# Mutating a nanobody against a Streptomyces ANTAR domain protein

Our target was an ANTAR domain-containing protein from Streptomyces: MRYAPAHQVTPPHEEQRLLRTALSAGDAALLEEVVELRARNEQLGQALASRAEIDQARGMLMALAPCSSDRAWELLVDVSQHCNIKLRDVAAALVATTEDQMLPQPIGRELRQALRHFQATGRG

Our starting binder was this nanobody: QVQLVESGGGLVRTGGSLRLSCAASGSTSGSYFFKWYRQAPGLQREWIATIVPDGYTEYASSVEGRFTGSRENEETVYLYLNNLEPEDTAVYYCEVYDSESRETYWGQGTQVTVSS

Predicted starting complex, target first:
């Protein structure tokens, strides 16, 4: 009764070290890509939400003035410019009025002024 | 005081592409609102695109899908003109509004000519 011929055991420390080095480098690259993809996904999600809210505010102005989509856009930009407030924040404030929130005074003042100028030029 | 430098116009064939640029300088603390306009001979100046400080863009329906505006930094925007047609022949103007000074500045215009 005898052992089968002995086979040489592969040096596990060196093979394991080489495998760990390769897997670790690959894992680090994958981890970095996942982090970048998640960051980009979050940025895209935020951009979509901001556009949707701007379009909601635009639609509100189209109904309330009333005016065309392009004129509603011009009204929003005009308010943003004169208040020095980001367009998305102007839009958010307008949309929030559908939930009984007050329009911040700088935005409300500039919107009323822009609407008066718009109506005066458009009363023809 | 803001100064504008427009560039990138030229002669291209139908279906060709161009990139226009507008670089603003001078302002320190305000936000720049960029708009692109064009004016063909005998026609009124036509709004093309708006690029606001927070990156949102809007396009006239006549160019939507073919033109793309981008903001490279706070002082520089591009307008990518693709699938150009002879009807796109015009002088293209950049307008910048500086929210700090509350002043509007215009570029000199750059000619775009699209040939058959």
């Amino acid at each position: 009764m005898r052992y089968a011929p002995a086979h040489q055991v592969t040096p596990p420390h060196e093979e394991q070290r080489l495998l760990r080095t390769a897997l670790s480098a690959g894992d680090a690259a994958l981890l970095e890509e996942v982090v970048e993809l998640r960051a980009r996904n979050e940025q895209l999600g935020q951009a979509l939400a901001s556009r949707a809210e701007i379009d909601q505010a635009r639609g509100m102005l189209m109904a309330l003035a009333p005016c065309s989509s392009d004129r509603a856009w011009e009204l929003l930009v005009d308010v943003s410019q004169h208040c020095n407030i980001k367009l998305r924040d102007v839009a958010a404030a307008l949309v929030a009025t559908t939930e009984d929130q007050m329009l911040p005074q700088p935005i409300g003042r500039e919107l009323r002024q822009a609407l008066r100028h718009f109506q005066a030029t458009g009363r023809g | 005081q803001v100064q504008l430098v427009e560039s990138g116009g030229g002669l291209v064939r139908t279906g060709g592409s161009l990139r226009l640029s507008c670089a603003a300088s001078g302002s320190t603390s305000g936000s720049y609102f960029f708009k692109w306009y064009r004016q063909a001979p005998g026609l009124q100046r036509e709004w093309i695109a708006t690029i606001v400080p927070d990156g949102y863009t809007e396009y006239a329906s006549s160019v939507e899908g073919r033109f793309t505006g981008s903001r490279e930094n706070e002082e520089t925007v591009y307008l990518y003109l693709n699938n150009l047609e002879p009807e796109d022949t015009a002088v293209y103007y950049c307008e910048v509004y500086d929210s700090e000074s509350r002043e509007t500045y215009w570029g000199q215009g750059t000619q775009v000519t699209v040939s058959s």

The site was largely helical. In the starting model, the binder's CDR1 placed F33 against target V77, S80 and Q81. CDR2 gathered around target W73, with binder D54 and E58 forming salt bridges to target R88 and R58, respectively. CDR3 reached target Q81, H82 and N84.

Nothing was measured in a lab: structures and outcomes alike came from computer prediction. Numbering runs sequentially along each chain, without an antibody scheme. Each mutant was made from, and compared with, the best design so far, and every mutation was in the binder.

## D54P

Once D54P was in the sequence, predicted affinity was lower, and we kept the starting design. In CDR2, D54 had rested against target K86 and engaged target R88 through both a salt bridge and a hydrogen bond to its backbone. The mutant could not be placed reliably. Proline's side chain can make neither bond, and its stiffness may also have disturbed the loop.

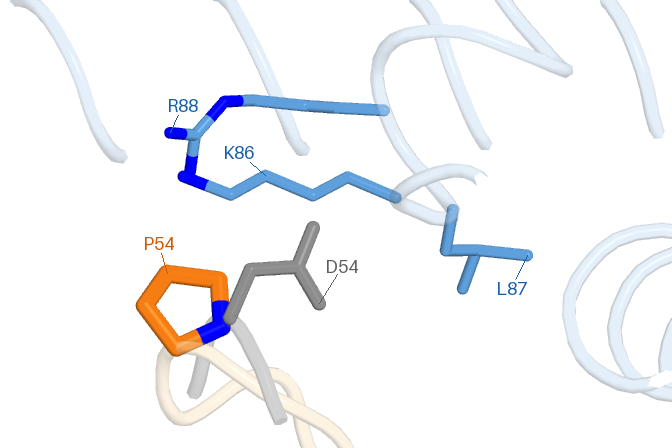
D54P overlaid on the earlier pose near target K86, L87 and R88, with the old side chain gray, the new one orange and target residues blue. These views use one predicted model apiece and draw its polar contacts as dashes; a bond that most other predictions lack is treated as absent in the text.

## E100S

In our computational screen, E100S was predicted to strengthen binding, and we carried it forward. Neither glutamate nor serine at this CDR3 position touched the target consistently, so the contacts did not explain the gain.

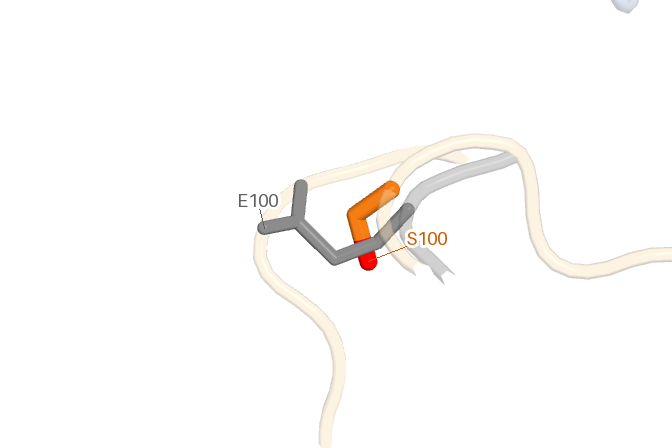
E100S, with no target residue near enough to be drawn.

## F33L

As for F33L, the binder ended up binding far better in the prediction, and this became the best design so far. In CDR1, phenylalanine had lain against target S80 and Q81. Leucine instead met target W73 and E74, and the whole pose shifted.

Binder K35 gained a salt bridge to target D70, binder P53 settled against target V77, and binder E58 gained a hydrogen bond to target W73. In exchange, binder T50, V52 and D54 lost their packing against target W73, L87 and K86, respectively. The smaller hydrophobic side chain probably let the nanobody seat itself more favorably.

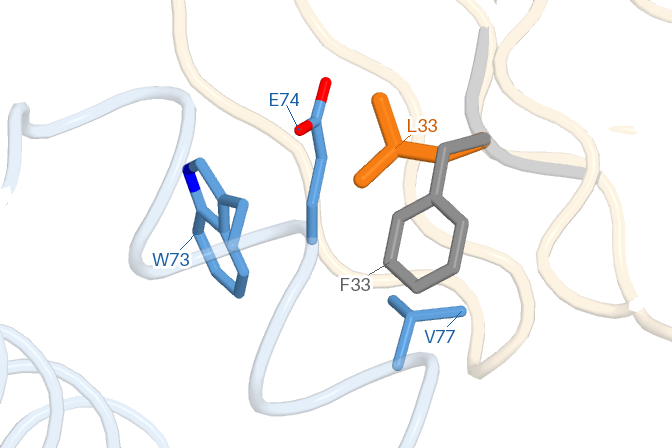
F33L beside target W73, E74 and V77, with the old binder overlaid on the new pose.

## R102S

The R102S mutation severely compromised predicted affinity for the target, and we dropped it. In the current pose, R102 of CDR3 lay against target D78, A114 and H117, forming a salt bridge with that aspartate. Serine only grazed target D78 and H117, and binder Y97 lost contact with target F118. Serine apparently lacked both the reach and the charge for this patch.

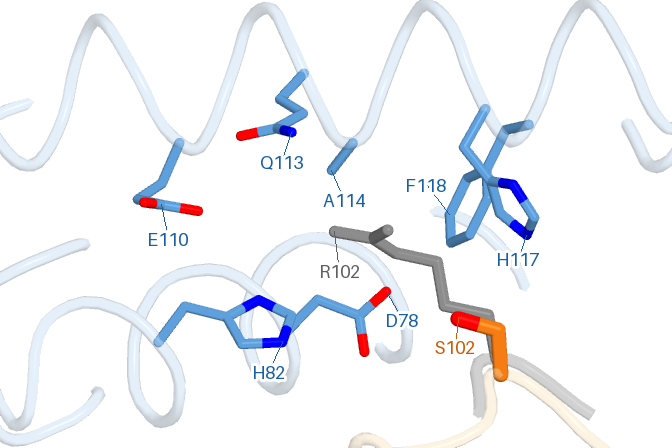
R102S among target D78, H82, E110, Q113, A114, H117 and F118.

## D54Q+E58M

With D54Q+E58M in the sequence, predicted affinity was much lower, so neither mutation was retained. Both sat in CDR2. Binder D54 had touched target L87 and hydrogen-bonded to its backbone; glutamine kept the packing but bonded to target S80 instead. Binder E58 had made a salt bridge with target R58 and a hydrogen bond to target W73, whereas methionine merely leaned on target R51 and W73.

Some packing appeared elsewhere, but binder T57 lost its backbone hydrogen bond to target R51. The missing salt bridge was a plausible cause, although this pair could not separate the two mutations.

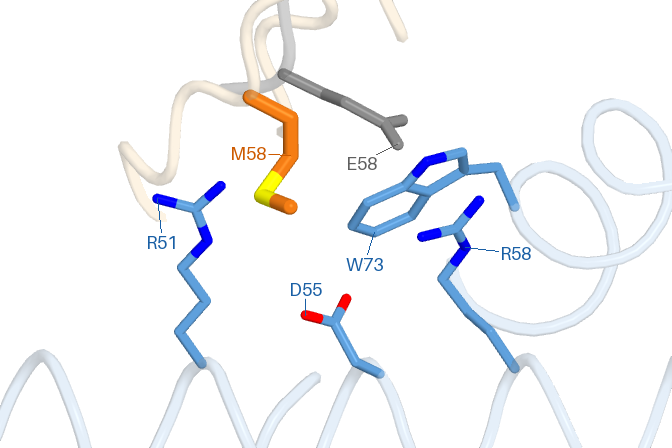
E58M beside target R51, D55, R58 and W73.

## R102D

Our screen predicted that R102D would greatly weaken binding, and we set it aside. Arginine's contacts with target D78, A114 and H117 gave way to a complex too uncertain to interpret. A short acidic side chain would probably be repelled by target D78, which the arginine had attracted.

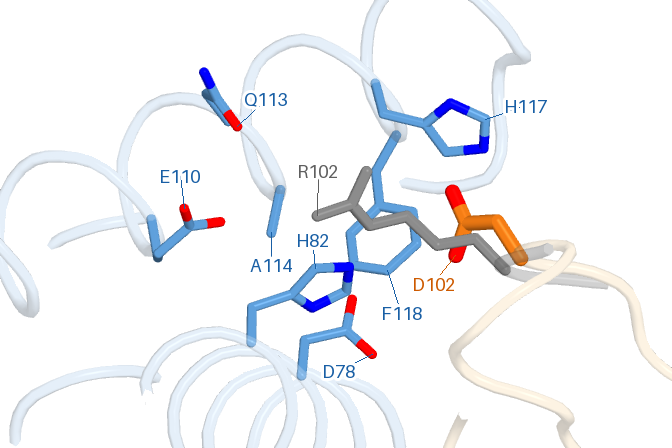
R102D overlaid on the earlier pose, with target residues including D78, E110 and H117.

## R102K

As for R102K, the binder was modelled as binding far worse, so arginine stayed. Lysine preserved the positive charge that had paired with target D78, yet no dependable pose emerged. Charge alone seemed insufficient. Arginine's flat guanidinium group offers more hydrogen bonds and a broader packing surface than lysine's amine.

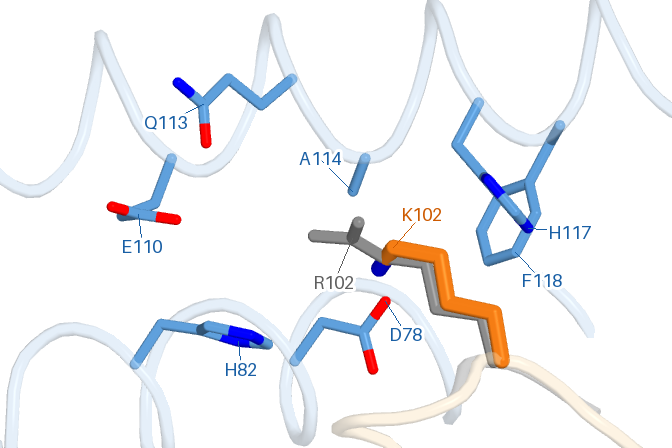
R102K overlaid on the earlier pose, with target residues including D78, A114 and H117.

## V52Y

The V52Y mutation sharply reduced predicted affinity and was discarded. Valine in CDR2 had nestled against target W73, while the tyrosine mutant had no trustworthy placement. The space beside the tryptophan may suit a compact hydrophobic group and leave too little room for another ring.

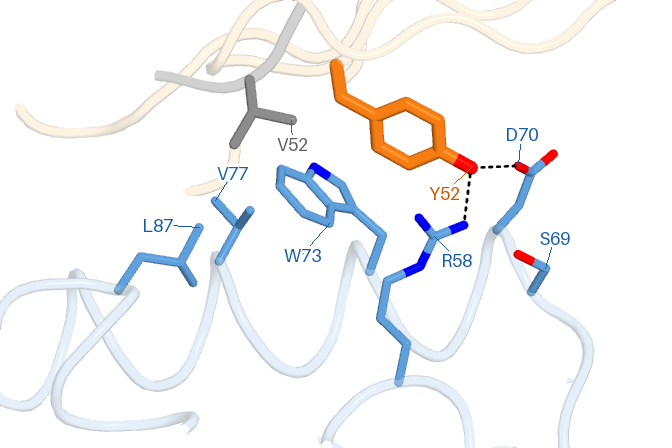
V52Y near target R58, S69, D70, W73, V77 and L87.

## D54Q+T57Q

Once D54Q+T57Q was in the sequence, predicted affinity was higher, and we carried both CDR2 mutations forward. Binder Q54 kept the aspartate's packing on target L87 and the hydrogen bond to its backbone, while adding a hydrogen bond to target S80. Binder Y56 also gained contact with target L87.

Binder Q57 bonded to target R51 through its own backbone, just as threonine had. The contacts thus pointed toward the longer reach of Q54, but this mutant alone could not assign the credit.

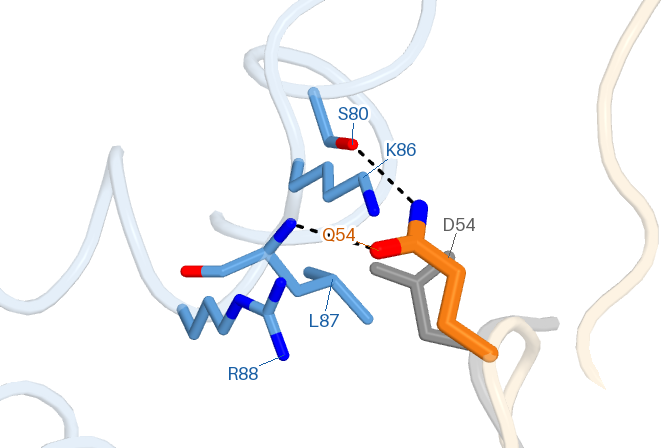
D54Q beside target S80, K86, L87 and R88.

## V52D

In the screen, V52D was predicted to weaken binding greatly, and valine stayed. Aspartate still touched target W73 and even hydrogen-bonded to it, and binder T50 gained packing there too. However, binder Y56 and E58 lost their hydrogen bonds to target S50 and W73, respectively. Burying a charge in this hydrophobic spot probably cost more than the new bond returned.

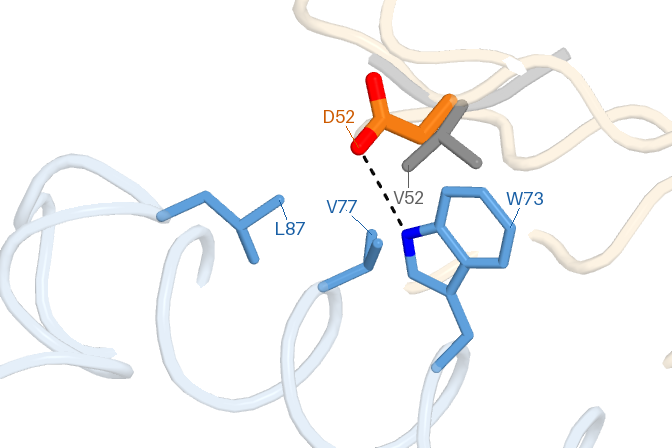
V52D beside target W73, V77 and L87.

## Q54D

As for Q54D, the binder ended up with weaker predicted binding, so we kept glutamine. Aspartate retained its contacts with target L87 but lost the hydrogen bond to target S80, and binder Y56 slipped off target L87.

Because Q57 remained, this reversal isolated position 54 and showed that glutamine contributed to the predicted gain. It also cast more suspicion on E58M in the earlier D54Q+E58M mutant.

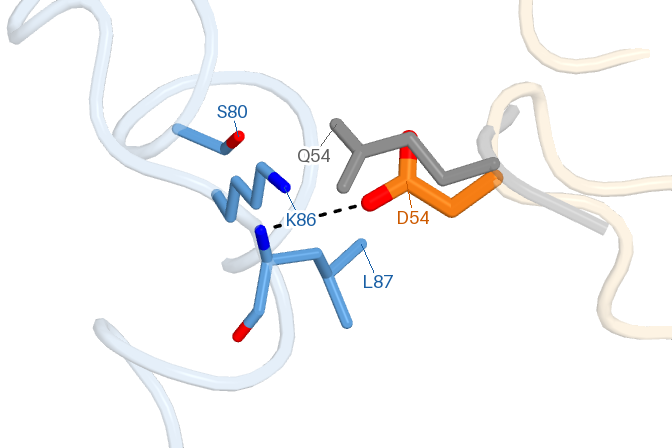
Q54D beside target S80, K86 and L87.

## R102Y+T104F

The R102Y+T104F mutations, both in CDR3, badly compromised predicted affinity and were dropped. In the best design so far, R102 formed salt bridges with target D78 and E110, touched target A114, H117 and F118, and made backbone hydrogen bonds with target H117 and R123. Tyrosine packed against target D78, H82, A114 and H117 but made none of those polar links.

Binder T104 had hydrogen-bonded to target R123; phenylalanine instead lay against target E74, F118 and R123. Target R123 also gained a salt bridge to binder E95 but came near the like-charged binder K35. Aromatic packing apparently failed to replace the polar network, though neither mutation could be blamed alone.

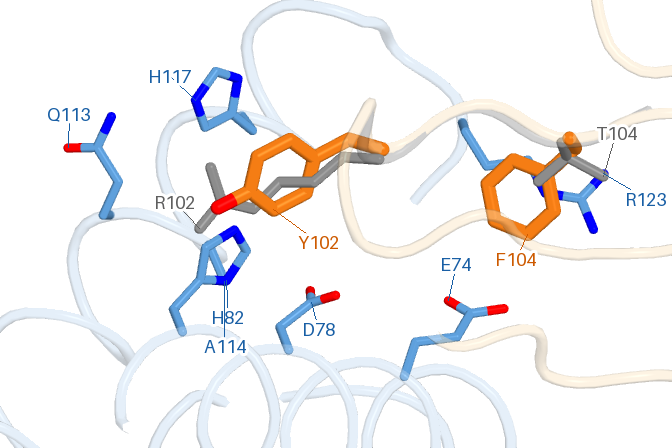
R102Y+T104F among target E74, D78, H82, Q113, A114, H117 and R123.

## G30Y+Y97I

With G30Y+Y97I in place, predicted affinity was far lower, and we kept neither. G30 in CDR1 had only brushed target Q81. Y97 in CDR3 had lain against target E74, D78 and F118 and hydrogen-bonded to the aspartate. The mutant gave no reliable pose. Losing the ring and hydroxyl at 97 could have been responsible, as could adding bulk at 30.

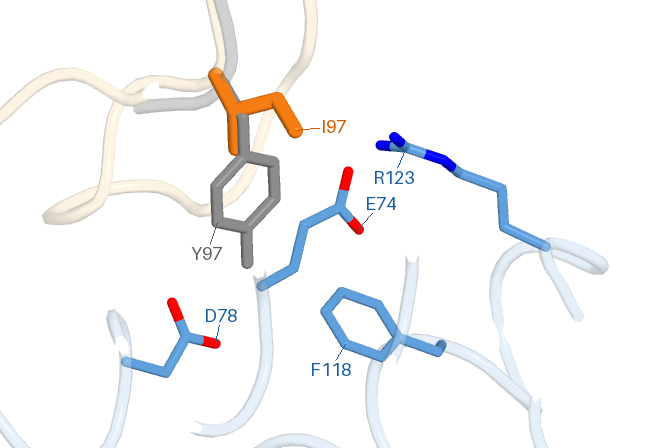
Y97I overlaid on the earlier pose near target E74, D78, F118 and R123.

## R102V

Our screen predicted that R102V would weaken binding severely, and arginine stayed. Valine still touched target H117 and F118, but the salt bridges to target D78 and E110 and the backbone hydrogen bonds disappeared. Together with the other substitutions here, this suggested a need for arginine's combination of length, charge and hydrogen bonding.

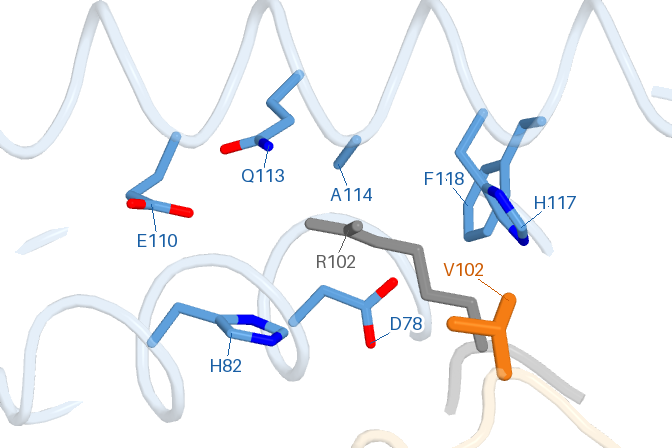
R102V among target residues including D78, E110, H117 and F118.

## E58F

As for E58F, the binder was predicted to bind far worse, and we discarded it. Phenylalanine exchanged the salt bridge to target R58 and the hydrogen bond to target W73 for packing against target R51, I54, D55 and W73. New contacts appeared elsewhere, including a hydrogen bond from binder Y37 to target D70, but binder Q54 lost target S80 and binder Y56 lost target L87. As with methionine, hydrophobic contact seemed a poor substitute for glutamate's polar bonds.

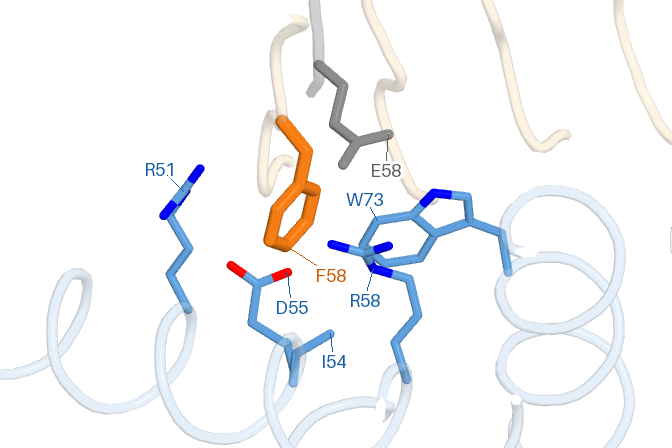
E58F beside target R51, I54, D55, R58 and W73.

## Q54R

The Q54R mutation cut predicted affinity substantially and was not kept. Glutamine had bridged target S80 and L87, whereas arginine found no lasting contact. Binder Y56 and Y97 also lost their packing on target L87 and D78, respectively. Arginine may have been too long, or repelled by nearby target K86 and R88.

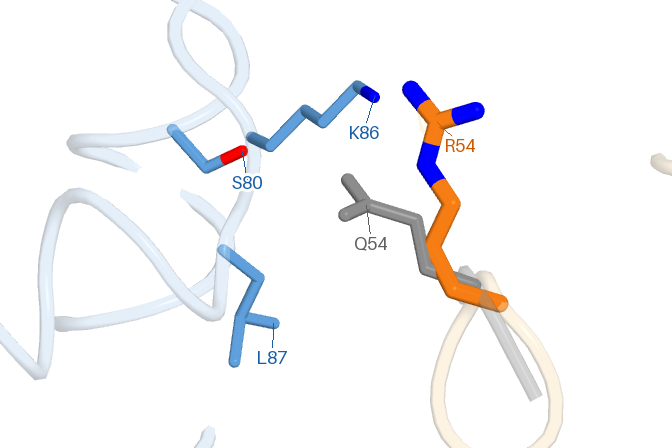
Q54R beside target S80, K86 and L87.

## G30K

Once G30K was in the sequence, predicted affinity was essentially unchanged, and glycine stayed. It had only skimmed target Q81, and lysine made no persistent contact. Binder S29 lost its backbone hydrogen bond to target Q81 at little apparent cost, suggesting some tolerance at this edge of CDR1.

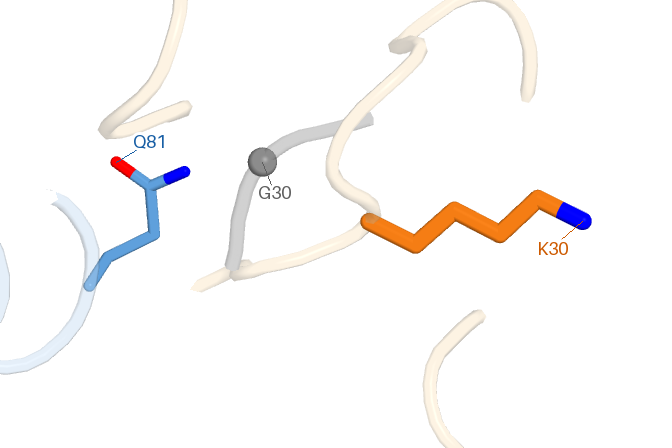
G30K near target Q81.

## S99H

In our screen, S99H was predicted to weaken binding, so we kept serine. It had fitted against target D78 and Q81, while histidine touched only the latter. Binder S29 again lost its bond to target Q81. Since G30K had tolerated that loss, the ring's poorer fit in CDR3 seemed the likelier cause.

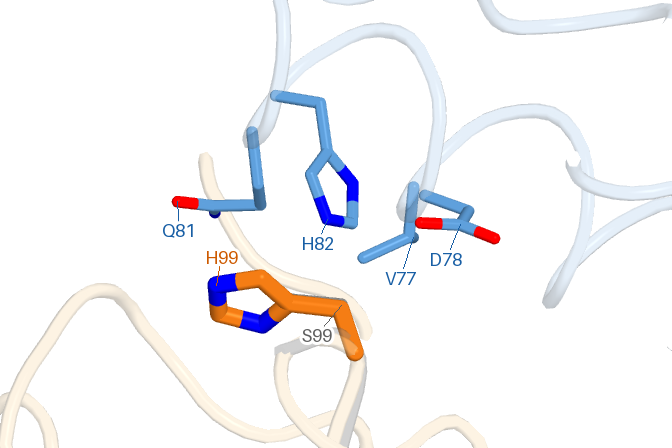
S99H beside target V77, D78, Q81 and H82.

## What the predictions favored

The best design overall carried F33L+D54Q+T57Q+E100S. It had a confidently modelled interface and was predicted to bind far better than the start.

Its sequence was: QVQLVESGGGLVRTGGSLRLSCAASGSTSGSYLFKWYRQAPGLQREWIATIVPQGYQEYASSVEGRFTGSRENEETVYLYLNNLEPEDTAVYYCEVYDSSSRETYWGQGTQVTVSS

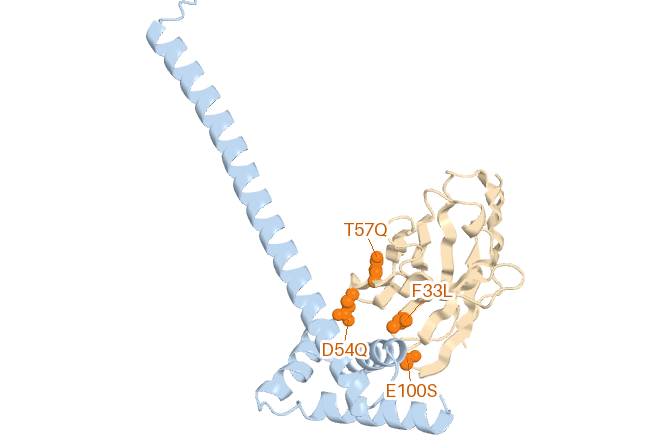
The final complex, with the target pale blue, the binder pale orange and side chains that differ from the start as orange spheres.

Around target W73, the predictions favored modest hydrophobic side chains: leucine at binder position 33 and valine at 52. Specific polar partners surrounded that core. Glutamine at binder 54 linked target S80 and L87, binder E58 paired with target R58, and binder K35 paired with target D70, although that lysine was never varied.

Around target D78, they strongly favored arginine at binder 102, which also reached target E110, and a small serine at binder 99. Binder Y97 contributed packing and a hydrogen bond there but was never tested alone. Serine was preferred at binder 100 for reasons the contacts did not reveal, and the separate value of binder Q57 remained unknown.

On the binder, the predictions argued against bulk or negative charge at 52, proline or arginine at 54, hydrophobic replacements at 58, histidine at 99, and every tested substitute for R102, even lysine.